Side-chain substitutions in a nanobody directed at SUKH-1

The target was the SMI1/KNR4 family protein SUKH-1 from Eubacteriales, with the sequence: MRSETIKLLKNLIDSTSSELNIHDYTGMTGLLSNDYRDFLNQYNGGEGNIGENTYLHLWNFEDIEELNDDYGSAEFLTDIILIGSDGGDAAYGINSKGKYIEVPFIGMDDDEVNVIAGDFDGFIEYLNNKQ

The starting binder was a nanobody (VHH) of 121 residues, with the sequence: EVQLVESGGGTVQPGGSLRLSCEVSGTGVYIPRVGWDRQAPGKQRELVATIFGEDPPAYADSVKGRFAISRDKDKNTVYLEMNNLKPEDTAVYYCDVRFKDLVTGEYYNSWGQGTQVTVSS

A model of the two together, with the target as the first chain:
């Protein structure tokens, strides 16, 4: 994770920094990309503002699978795990190619998925530039 | 098992208001997601409002600022307040829940029979 990304995440990670040793990624969590697994091991999620216009909530590792099951994301999306939201209608997730995606909660469907970044640094950069 | 009963539909003039109710009955369940779908004649069914967990409500663009979804967990009831109704809001409205059976751990989706909303001059 780049130093610029850490600066952008400052508000999310100030109170949630903890070292985790997550070794087993089973079920839906097998879809988590290697760089997102590194993030979860270092900070285990968080929430706050990115840039001036975007709120981001990234779920704790222990909640990710249950929240996907609670929403029923697999009924609408193919090979995507949701990892958080903007606190409104936008959901964020990771596809089977390790790419970061955005999809609305309202009308959630594979056809509504937008690939927004190729890695976690790019994902945070996208949100920082989002209007 | 969960059962859903929608009520509150009717006929109103453009600009009017209605409040839909959905009574959810069932024991031994957890309900993480509630919502309202609608289906107009000849149209696909669409989700117009939802509450997921403790998140703020989400709305379809066509109803933002006019509709308000709420949930009373004590009464196990979901509401949809519809204001400034337009002819294009004419549809059958369905209460939509996702629940987890706490005995089996399995998840299910359930819909009611729907309540008709008609907006006509």
């Amino acid at each position: 994770m780049r130093s610029e990304t850490i600066k952008l995440l400052k508000n999310l990670i100030d109170s949630t920094s903890s070292e985790l040793n997550i070794h087993d990624y089973t079920g839906m969590t097998g879809l988590l990309s290697n760089d997102y697994r590194d993030f979860l091991n270092q900070y285990n999620g968080g929430e706050g503002n990115i840039g001036e216009n975007t709120y981001l909530h990234l779920w704790n590792f222990e909640d990710i699978e249950e929240l996907n099951d609670d929403y029923g994301s697999a009924e609408f999306l193919t090979d995507i795990i949701l990892i958080g939201s903007d606190g409104g209608d936008a959901a964020y997730g990771i596809n089977s190619k390790g790419k970061y995606i955005e999809v609305p909660f309202i009308g959630m469907d594979d056809d509504e998925v937008n690939v927004i970044a190729g890695d976690f640094d790019g994902f945070i950069e996208y949100l920082n530039n989002k209007q | 098992e969960v059962q859903l009963v929608e009520s509150g539909g009717g006929t109103v003039q453009p600009g009017g208001s209605l409040r839909l109710s959905c009574e959810v009955s069932g024991t031994g369940v957890y309900i993480p997601r509630v919502g309202w779908d609608r289906q107009a004649p000849g149209k696909q069914r669409e989700l117009v409002a939802t509450i997921f967990g403790e998140d703020p409500p989400a709305y379809a663009d066509s109803v933002k600022g006019r509709f308000a979804i709420s949930r009373d967990k004590d009464k196990n009831t979901v509401y949809l307040e519809m204001n400034n109704l337009k002819p294009e809001d004419t549809a059958v409205y369905y209460c939509d829940v996702r629940f987890k059976d706490l005995v089996t751990g399995e998840y299910y989706n359930s819909w009611g029979q729907g309540t008709q909303v008609t907006v006509s001059s």

The site combined an acidic helical surface with neighbouring loops. On the helical surface, target Asp69, Asp70 and Glu75 lay alongside Leu67 and Tyr71 and were approached by the binder's three complementarity-determining regions (CDRs). In the loops, target Ile106 was met by binder Leu47, Thr50 and Ala58. Residues are numbered sequentially along each chain, without an antibody numbering scheme.

All structures were computed, and every effect on binding is a prediction drawn from them rather than a measurement. Each variant was built from, and compared with, the best design available at that point, called the reference.

1. Y30R replaced a CDR1 tyrosine that hydrogen-bonded to target Asp70. According to the structural model, the substitution increased binding, and the variant became the reference. Arg30 formed salt bridges with target Glu66 and Asp70. Elsewhere, binder Lys100 gained a salt bridge to Glu66, while target Asp89 gained a salt bridge from binder Lys64 and a backbone hydrogen bond from binder Tyr59. A long, positively charged side chain probably suited the adjacent carboxylates better than a neutral phenol, although the more distant contacts may also have contributed.

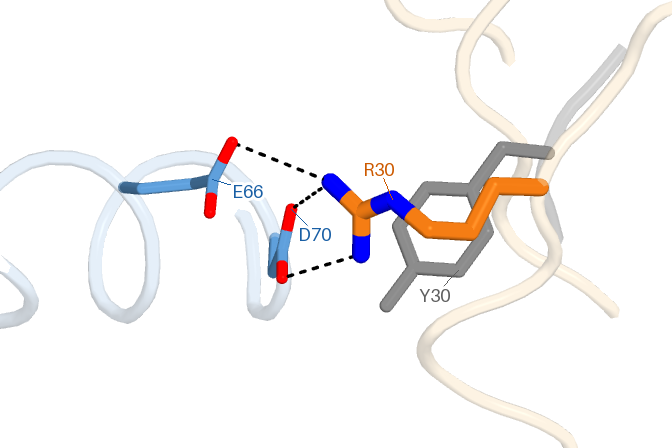
Y30R beside target Glu66 and Asp70, with the old side chain in gray, the new one in orange and target residues in blue. Here and below, any dashes link polar atoms that lie close in one sampled model; the text goes by what most predictions agree on, which may be fewer bonds.

2. F52Y added a hydroxyl to a CDR2 phenylalanine that rested against target Trp59, Leu67, Asp70 and Tyr71. Computational scoring placed the variant far below the reference. The model could not settle on a bound arrangement, so the contacts of Tyr52 were unknown. The hydroxyl may have crowded a close fit, or been costly to bury among largely nonpolar neighbours.

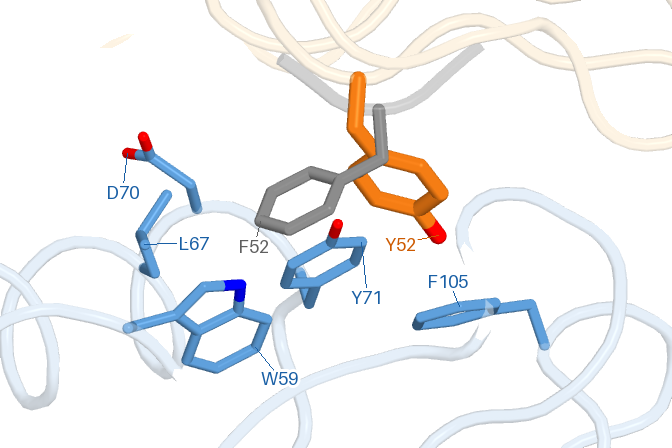
F52Y with target Trp59, Leu67, Asp70, Tyr71 and Phe105.

3. V103I slightly enlarged a CDR3 valine that had no persistent contact with the target. When assessed, the binder was predicted to perform much like the reference, and the substitution was not retained. Ile103 likewise made no lasting contact. A conservative change away from the interface presumably had little to gain or lose.

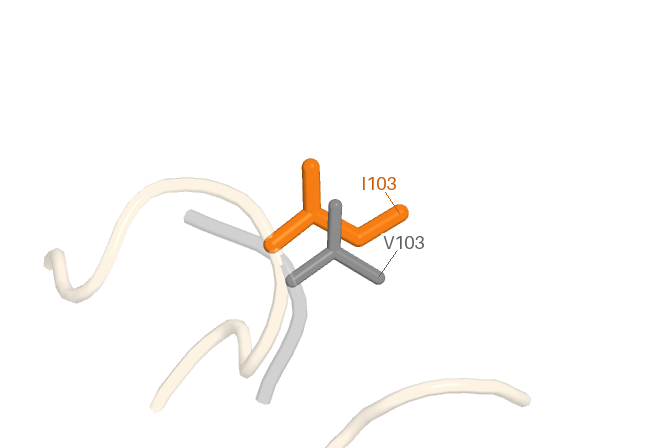
V103I, with no target residue near enough to be drawn.

4. R30L and A58V were introduced together. Binder Arg30 had paired with target Glu66 and Asp70, and Ala58 in CDR2 had lain against target Ile106. The predicted effect on binding was strongly detrimental, and neither substitution was kept. No reliable complex emerged. Leucine cannot form the salt bridges of arginine, and the branching of valine close to the backbone may have fitted poorly beside Ile106, but the two effects could not be separated.

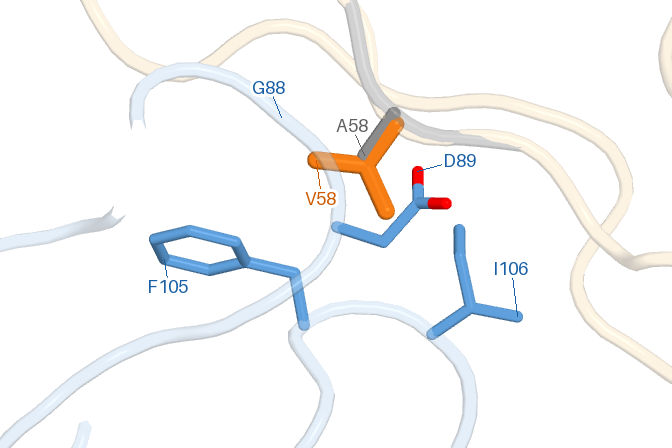
A58V, with the variant superimposed on the earlier design's pose, near target Gly88, Asp89, Phe105 and Ile106.

5. P32N replaced a CDR1 proline that sat against target Asp70. The substitution likely disfavored complex formation by a wide margin, so proline stayed. The position of the variant on the target was uncertain. Proline restricts the backbone, and its loss may have loosened the loop that presented binder Arg30 and Arg33, a cost that the hydrogen-bonding capacity of asparagine apparently did not repay.

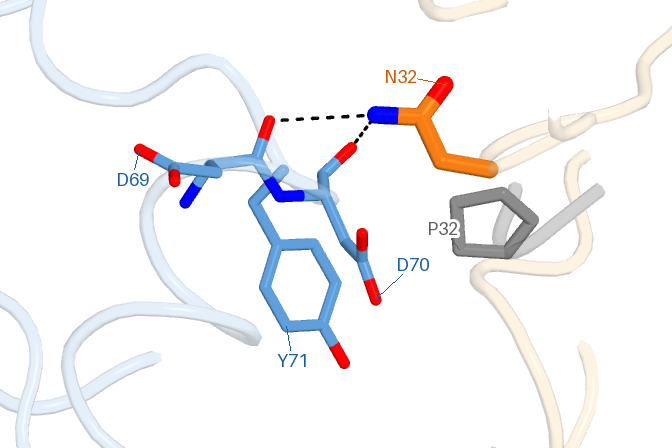
P32N with target Asp69, Asp70 and Tyr71.

6. R33H was combined with P57Y. Arg33 in CDR1 had lain along target Tyr71 and hydrogen-bonded to its backbone, whereas Pro57 in CDR2 only grazed target Gly88 and Asp89. According to the model, the pair greatly decreased binding, and the reference was unchanged. Neither new side chain could be placed with confidence. Histidine may have been too short to reach the Tyr71 backbone, and replacing the proline may have altered the shape of CDR2. Either could account for the result.

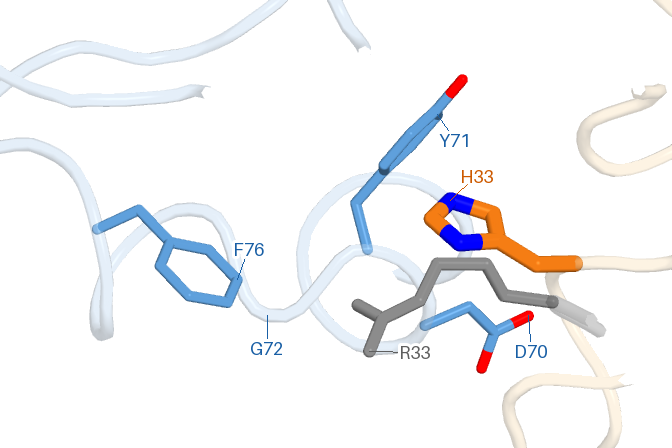
R33H with target Asp70, Tyr71, Gly72 and Phe76.

7. A58G and Y107H changed both parts of the interface. Binder Ala58 had contacted target Ile106, while Tyr107 in CDR3 had covered target Asp69 and Asp70 and hydrogen-bonded to the latter. Scoring put the variant's predicted binding far below that of the reference, and it was set aside. The model gave no dependable view of its contacts. Glycine removes a methyl group and adds flexibility, and histidine offers a smaller ring with a shorter reach than tyrosine, so packing may have suffered at either position.

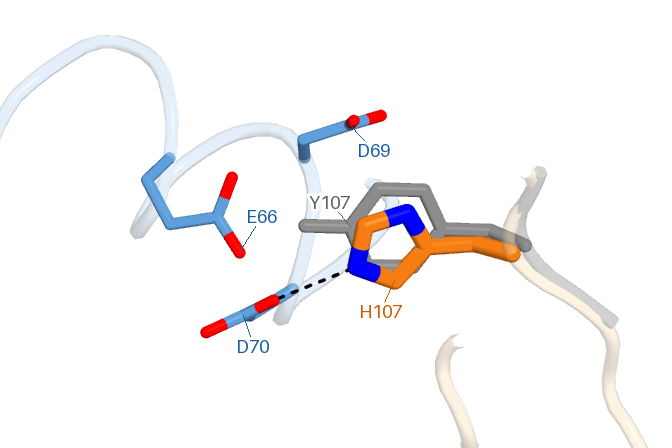
Y107H with target Glu66, Asp69 and Asp70.

8. R30H and Y107N altered two binder residues that converged on target Asp70. Arg30 had also formed a salt bridge with target Glu66, and Tyr107 had also touched target Asp69. On assessment, the binder was predicted to underperform the reference severely, and both substitutions were dropped. Its bound orientation remained unresolved. Both replacements are shorter than the originals, and histidine is mostly uncharged near neutral pH, so together they probably complemented the acidic surface less well.

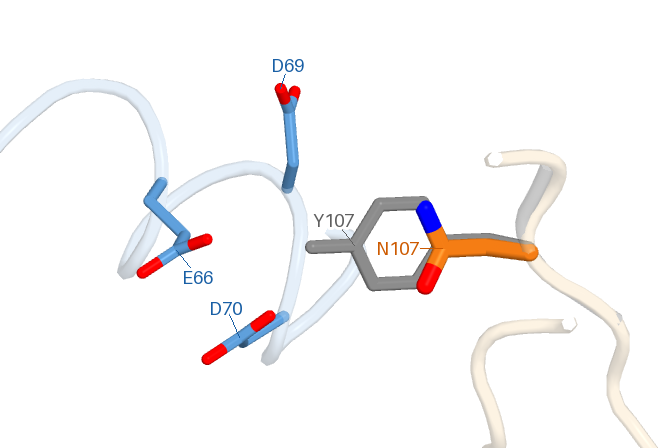
Y107N, with the variant overlaid on the earlier design's pose, near target Glu66, Asp69 and Asp70.

9. Y107R and N109H both lay in CDR3, where Tyr107 had engaged target Asp69 and Asp70 and Asn109 had hydrogen-bonded to target Glu75. Their computed effect on binding was highly detrimental, and the reference stood. No trustworthy interface was available to explain the loss or assign it to one substitution. The result did suggest that adding positive charge near this acidic surface was not sufficient when existing packing and hydrogen bonds were changed along with it.

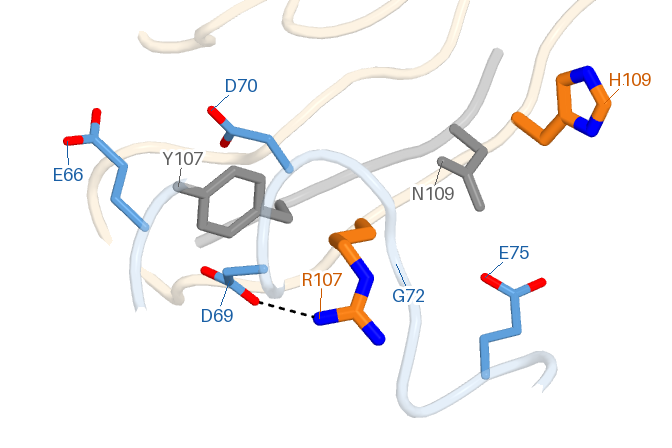
Y107R and N109H with target Glu66, Asp69, Asp70, Gly72 and Glu75.

10. F52W enlarged the CDR2 ring that lay among target Trp59, Leu67, Asp70 and Tyr71. The substitution likely disfavored complex formation to a large degree, and phenylalanine was retained. The model found no convincing placement for the variant. Taken with F52Y, this suggested that the space suited a plain phenyl ring and had little tolerance for added bulk or a polar group.

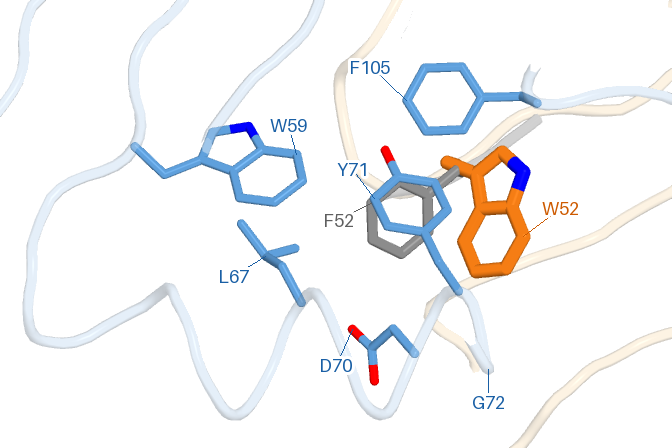
F52W with target Trp59, Leu67, Asp70, Tyr71, Gly72 and Phe105.

11. R98H replaced a CDR3 arginine with several roles. It had hydrogen-bonded to the backbone of target Asp69 and Asp70, lain against Tyr71 and Gly72, and formed a salt bridge with Glu75. The structural model indicated a large decrease in binding, and arginine was kept. Contacts for His98 could not be established. A short, mostly neutral imidazole was probably unable to span the backbone oxygens and the carboxylate as arginine had done.

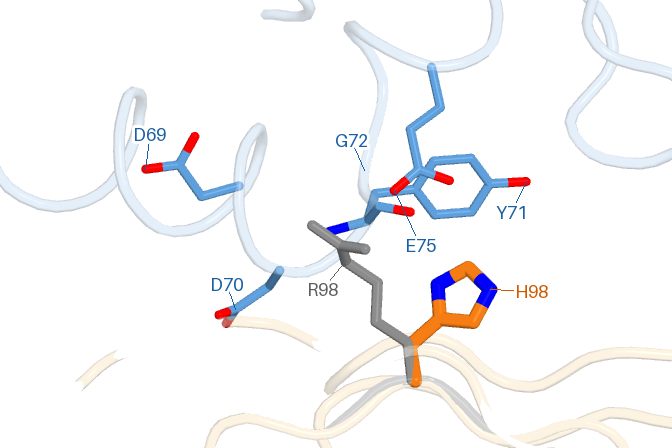
R98H, with the variant superimposed on the earlier design's pose, near target Asp69, Asp70, Tyr71, Gly72 and Glu75.

12. A58R and Y107A lengthened one binder side chain and truncated another. Ala58 had touched target Ile106, and Tyr107 had rested on target Asp69 and Asp70, with a hydrogen bond to Asp70. Computational scoring placed the variant above the reference, and both substitutions were carried forward. Arg58 lay against target Phe105 and Ile106 and hydrogen-bonded to the backbone of target Gly88. Ala107 only brushed Asp69, but binder Arg98 gained a salt bridge to that residue, and binder Lys100 gained bridges to both aspartates. Contacts were lost between binder Phe52 and target Trp59, binder Pro56 and target Gly87, and binder Tyr59 and target Asp89. Arginine plausibly suited the target loops by offering an aliphatic stem for packing and a polar tip for the backbone, although this variant alone could not show which substitution was responsible.

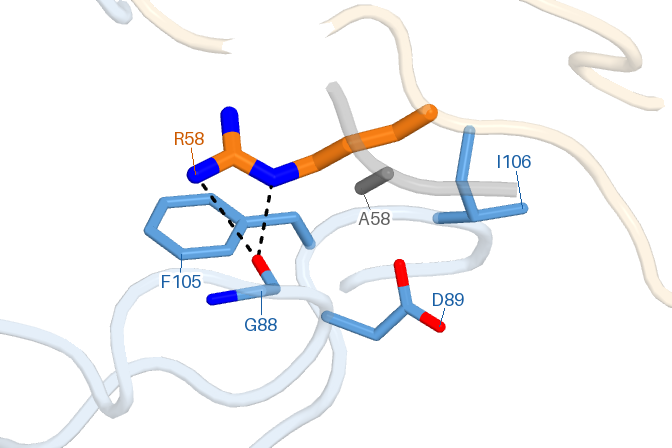
A58R with target Gly88, Asp89, Phe105 and Ile106.

13. F52V was paired with R98H. In the new reference, binder Phe52 contacted target Leu67, Asp70 and Tyr71, while binder Arg98 retained its backbone hydrogen bonds and packing and formed salt bridges with target Asp69 and Glu75. When assessed, the binder was predicted to fall far short of the reference, and it was discarded. No well-defined complex was obtained. R98H had been damaging alone in variant 11 and may have been sufficient here, leaving the contribution of the smaller Val52 undetermined.

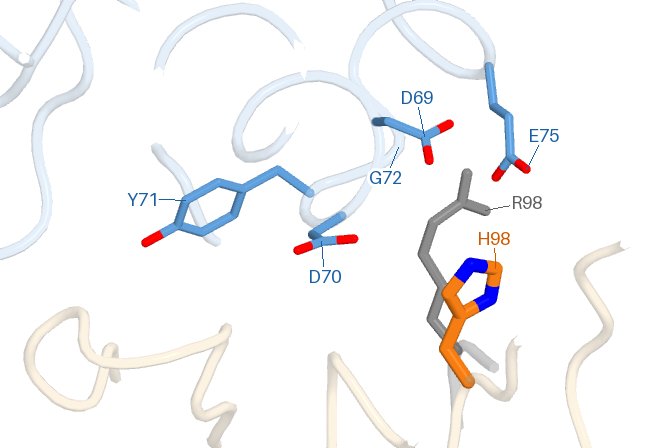
R98H with target Asp69, Asp70, Tyr71, Gly72 and Glu75.

14. R30A and K100H replaced two basic binder residues. Arg30 had formed salt bridges with target Glu66 and Asp70, and Lys100 in CDR3 with target Asp69 and Asp70. The modelled effect on binding was severely detrimental, and neither change was adopted. The binder could not be positioned reliably. Withdrawing two positive charges from a cluster of carboxylates was a likely cause, though the share belonging to each was unknown.

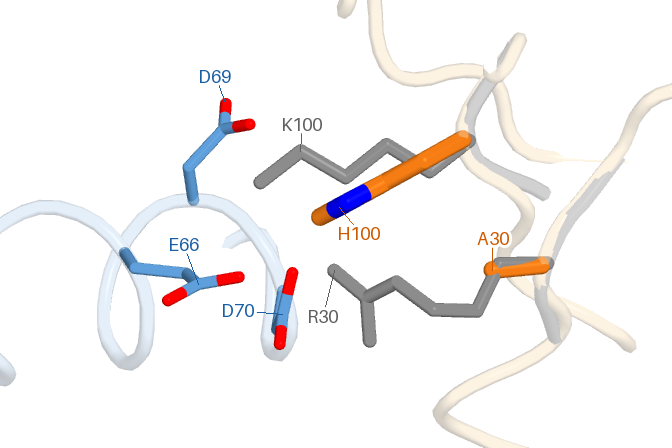
K100H and R30A, with the variant overlaid on the earlier design's pose, near target Glu66, Asp69 and Asp70.

15. A107Y returned tyrosine to a CDR3 position where alanine made only marginal contact with target Asp69. The substitution likely favored complex formation, and the variant became the reference. Tyr107 again covered target Asp69 and Asp70 and hydrogen-bonded to Asp70, while the salt bridges that binder Arg98 and Lys100 had gained in variant 12 disappeared. The ring and its hydroxyl thus appeared to be worth more than those ion pairs. Because this design differed from variant 1 only by A58R, the comparison also identified Arg58 as the source of the predicted gain in variant 12, achieved despite the loss of the tyrosine.

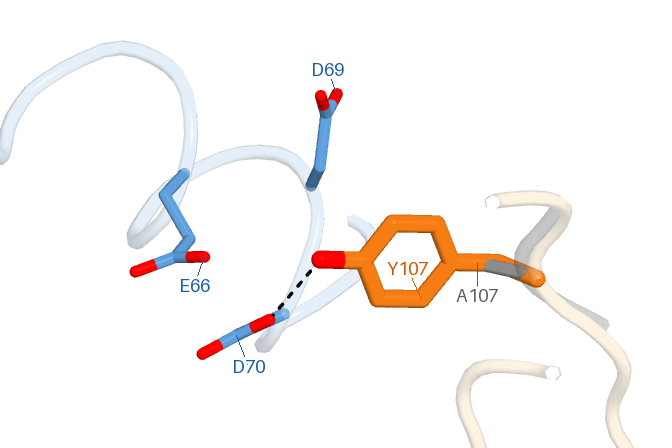
A107Y with target Glu66, Asp69 and Asp70.

16. F52V and D55M were made together in CDR2. Phe52 had lain against target Leu67, Asp70 and Tyr71, whereas Asp55 had no consistent target contact. According to the structural model, the pair greatly decreased binding, and the reference was retained. Val52 still touched Asp70 and Tyr71 but no longer reached Leu67, and Met55 merely skimmed target Trp59, Leu67 and Tyr71. Binder Arg33 lost its packing with Tyr71, binder Thr50 its contact with target Ile106, and binder Lys64 its salt bridge to target Asp89. Valine probably underfilled the space left by the ring and let the interface shift, although an effect of D55M could not be excluded.

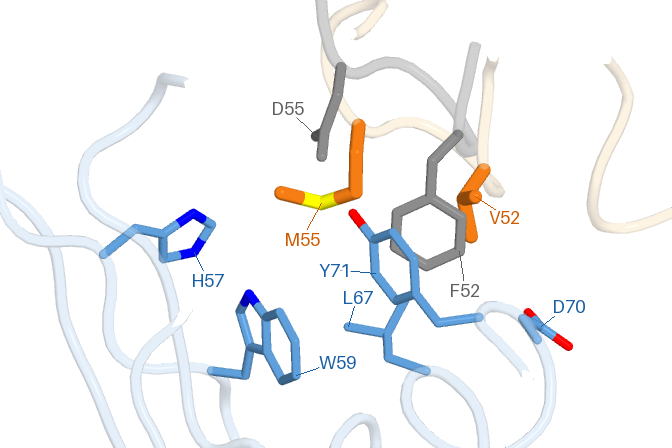
F52V and D55M with target His57, Trp59, Leu67, Asp70 and Tyr71.

The best design overall was variant 15, which differed from the starting nanobody by Y30R and A58R. Its predicted binding was far better than that of the starting design, and its interface was modelled with confidence.

Its sequence was: EVQLVESGGGTVQPGGSLRLSCEVSGTGVRIPRVGWDRQAPGKQRELVATIFGEDPPRYADSVKGRFAISRDKDKNTVYLEMNNLKPEDTAVYYCDVRFKDLVTGEYYNSWGQGTQVTVSS

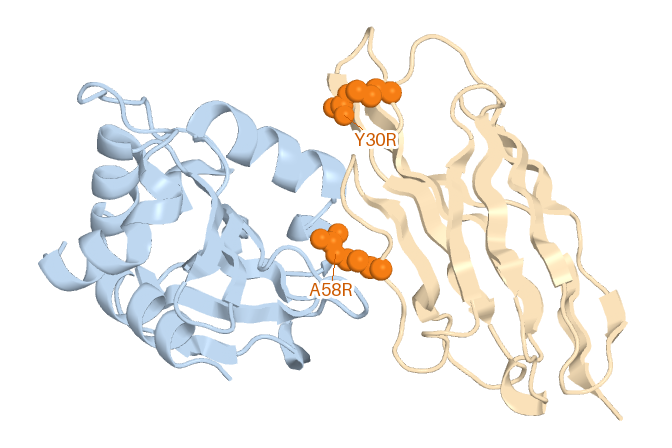
The whole final complex, with the target in pale blue, the binder in pale orange and the side chains changed by Y30R and A58R as orange spheres.

At the acidic helical surface, the predictions favored long, basic binder side chains in specific places: Arg30 between target Glu66 and Asp70, Arg98 reaching target Glu75 and the backbone of Asp69 and Asp70, and probably Arg33 along target Tyr71. They also favored a rigid proline at binder position 32, a phenylalanine at 52 against target Leu67 and Tyr71, and a tyrosine at 107 over the two aspartates. Binder Asn109 supplied a further hydrogen bond to Glu75. At the target loops, the preferred residue at binder position 58 was arginine, which combined packing against Phe105 and Ile106 with a hydrogen bond to the Gly88 backbone. Binder Leu47 and Thr50 on target Ile106, and binder Lys64 on target Asp89, completed the interface but were never varied.

The predictions argued against adding bulk or polarity at binder position 52, exchanging Pro32 for asparagine, or shortening Arg98 to histidine. Variants with valine at 52, or with shorter, largely neutral residues at 30 or 33, also fared poorly, though always in the company of a second substitution. Extra positive charge was favored where it reached a carboxylate or the target backbone while the aromatic contacts stayed in place, and additional salt bridges did not make up for the loss of Tyr107.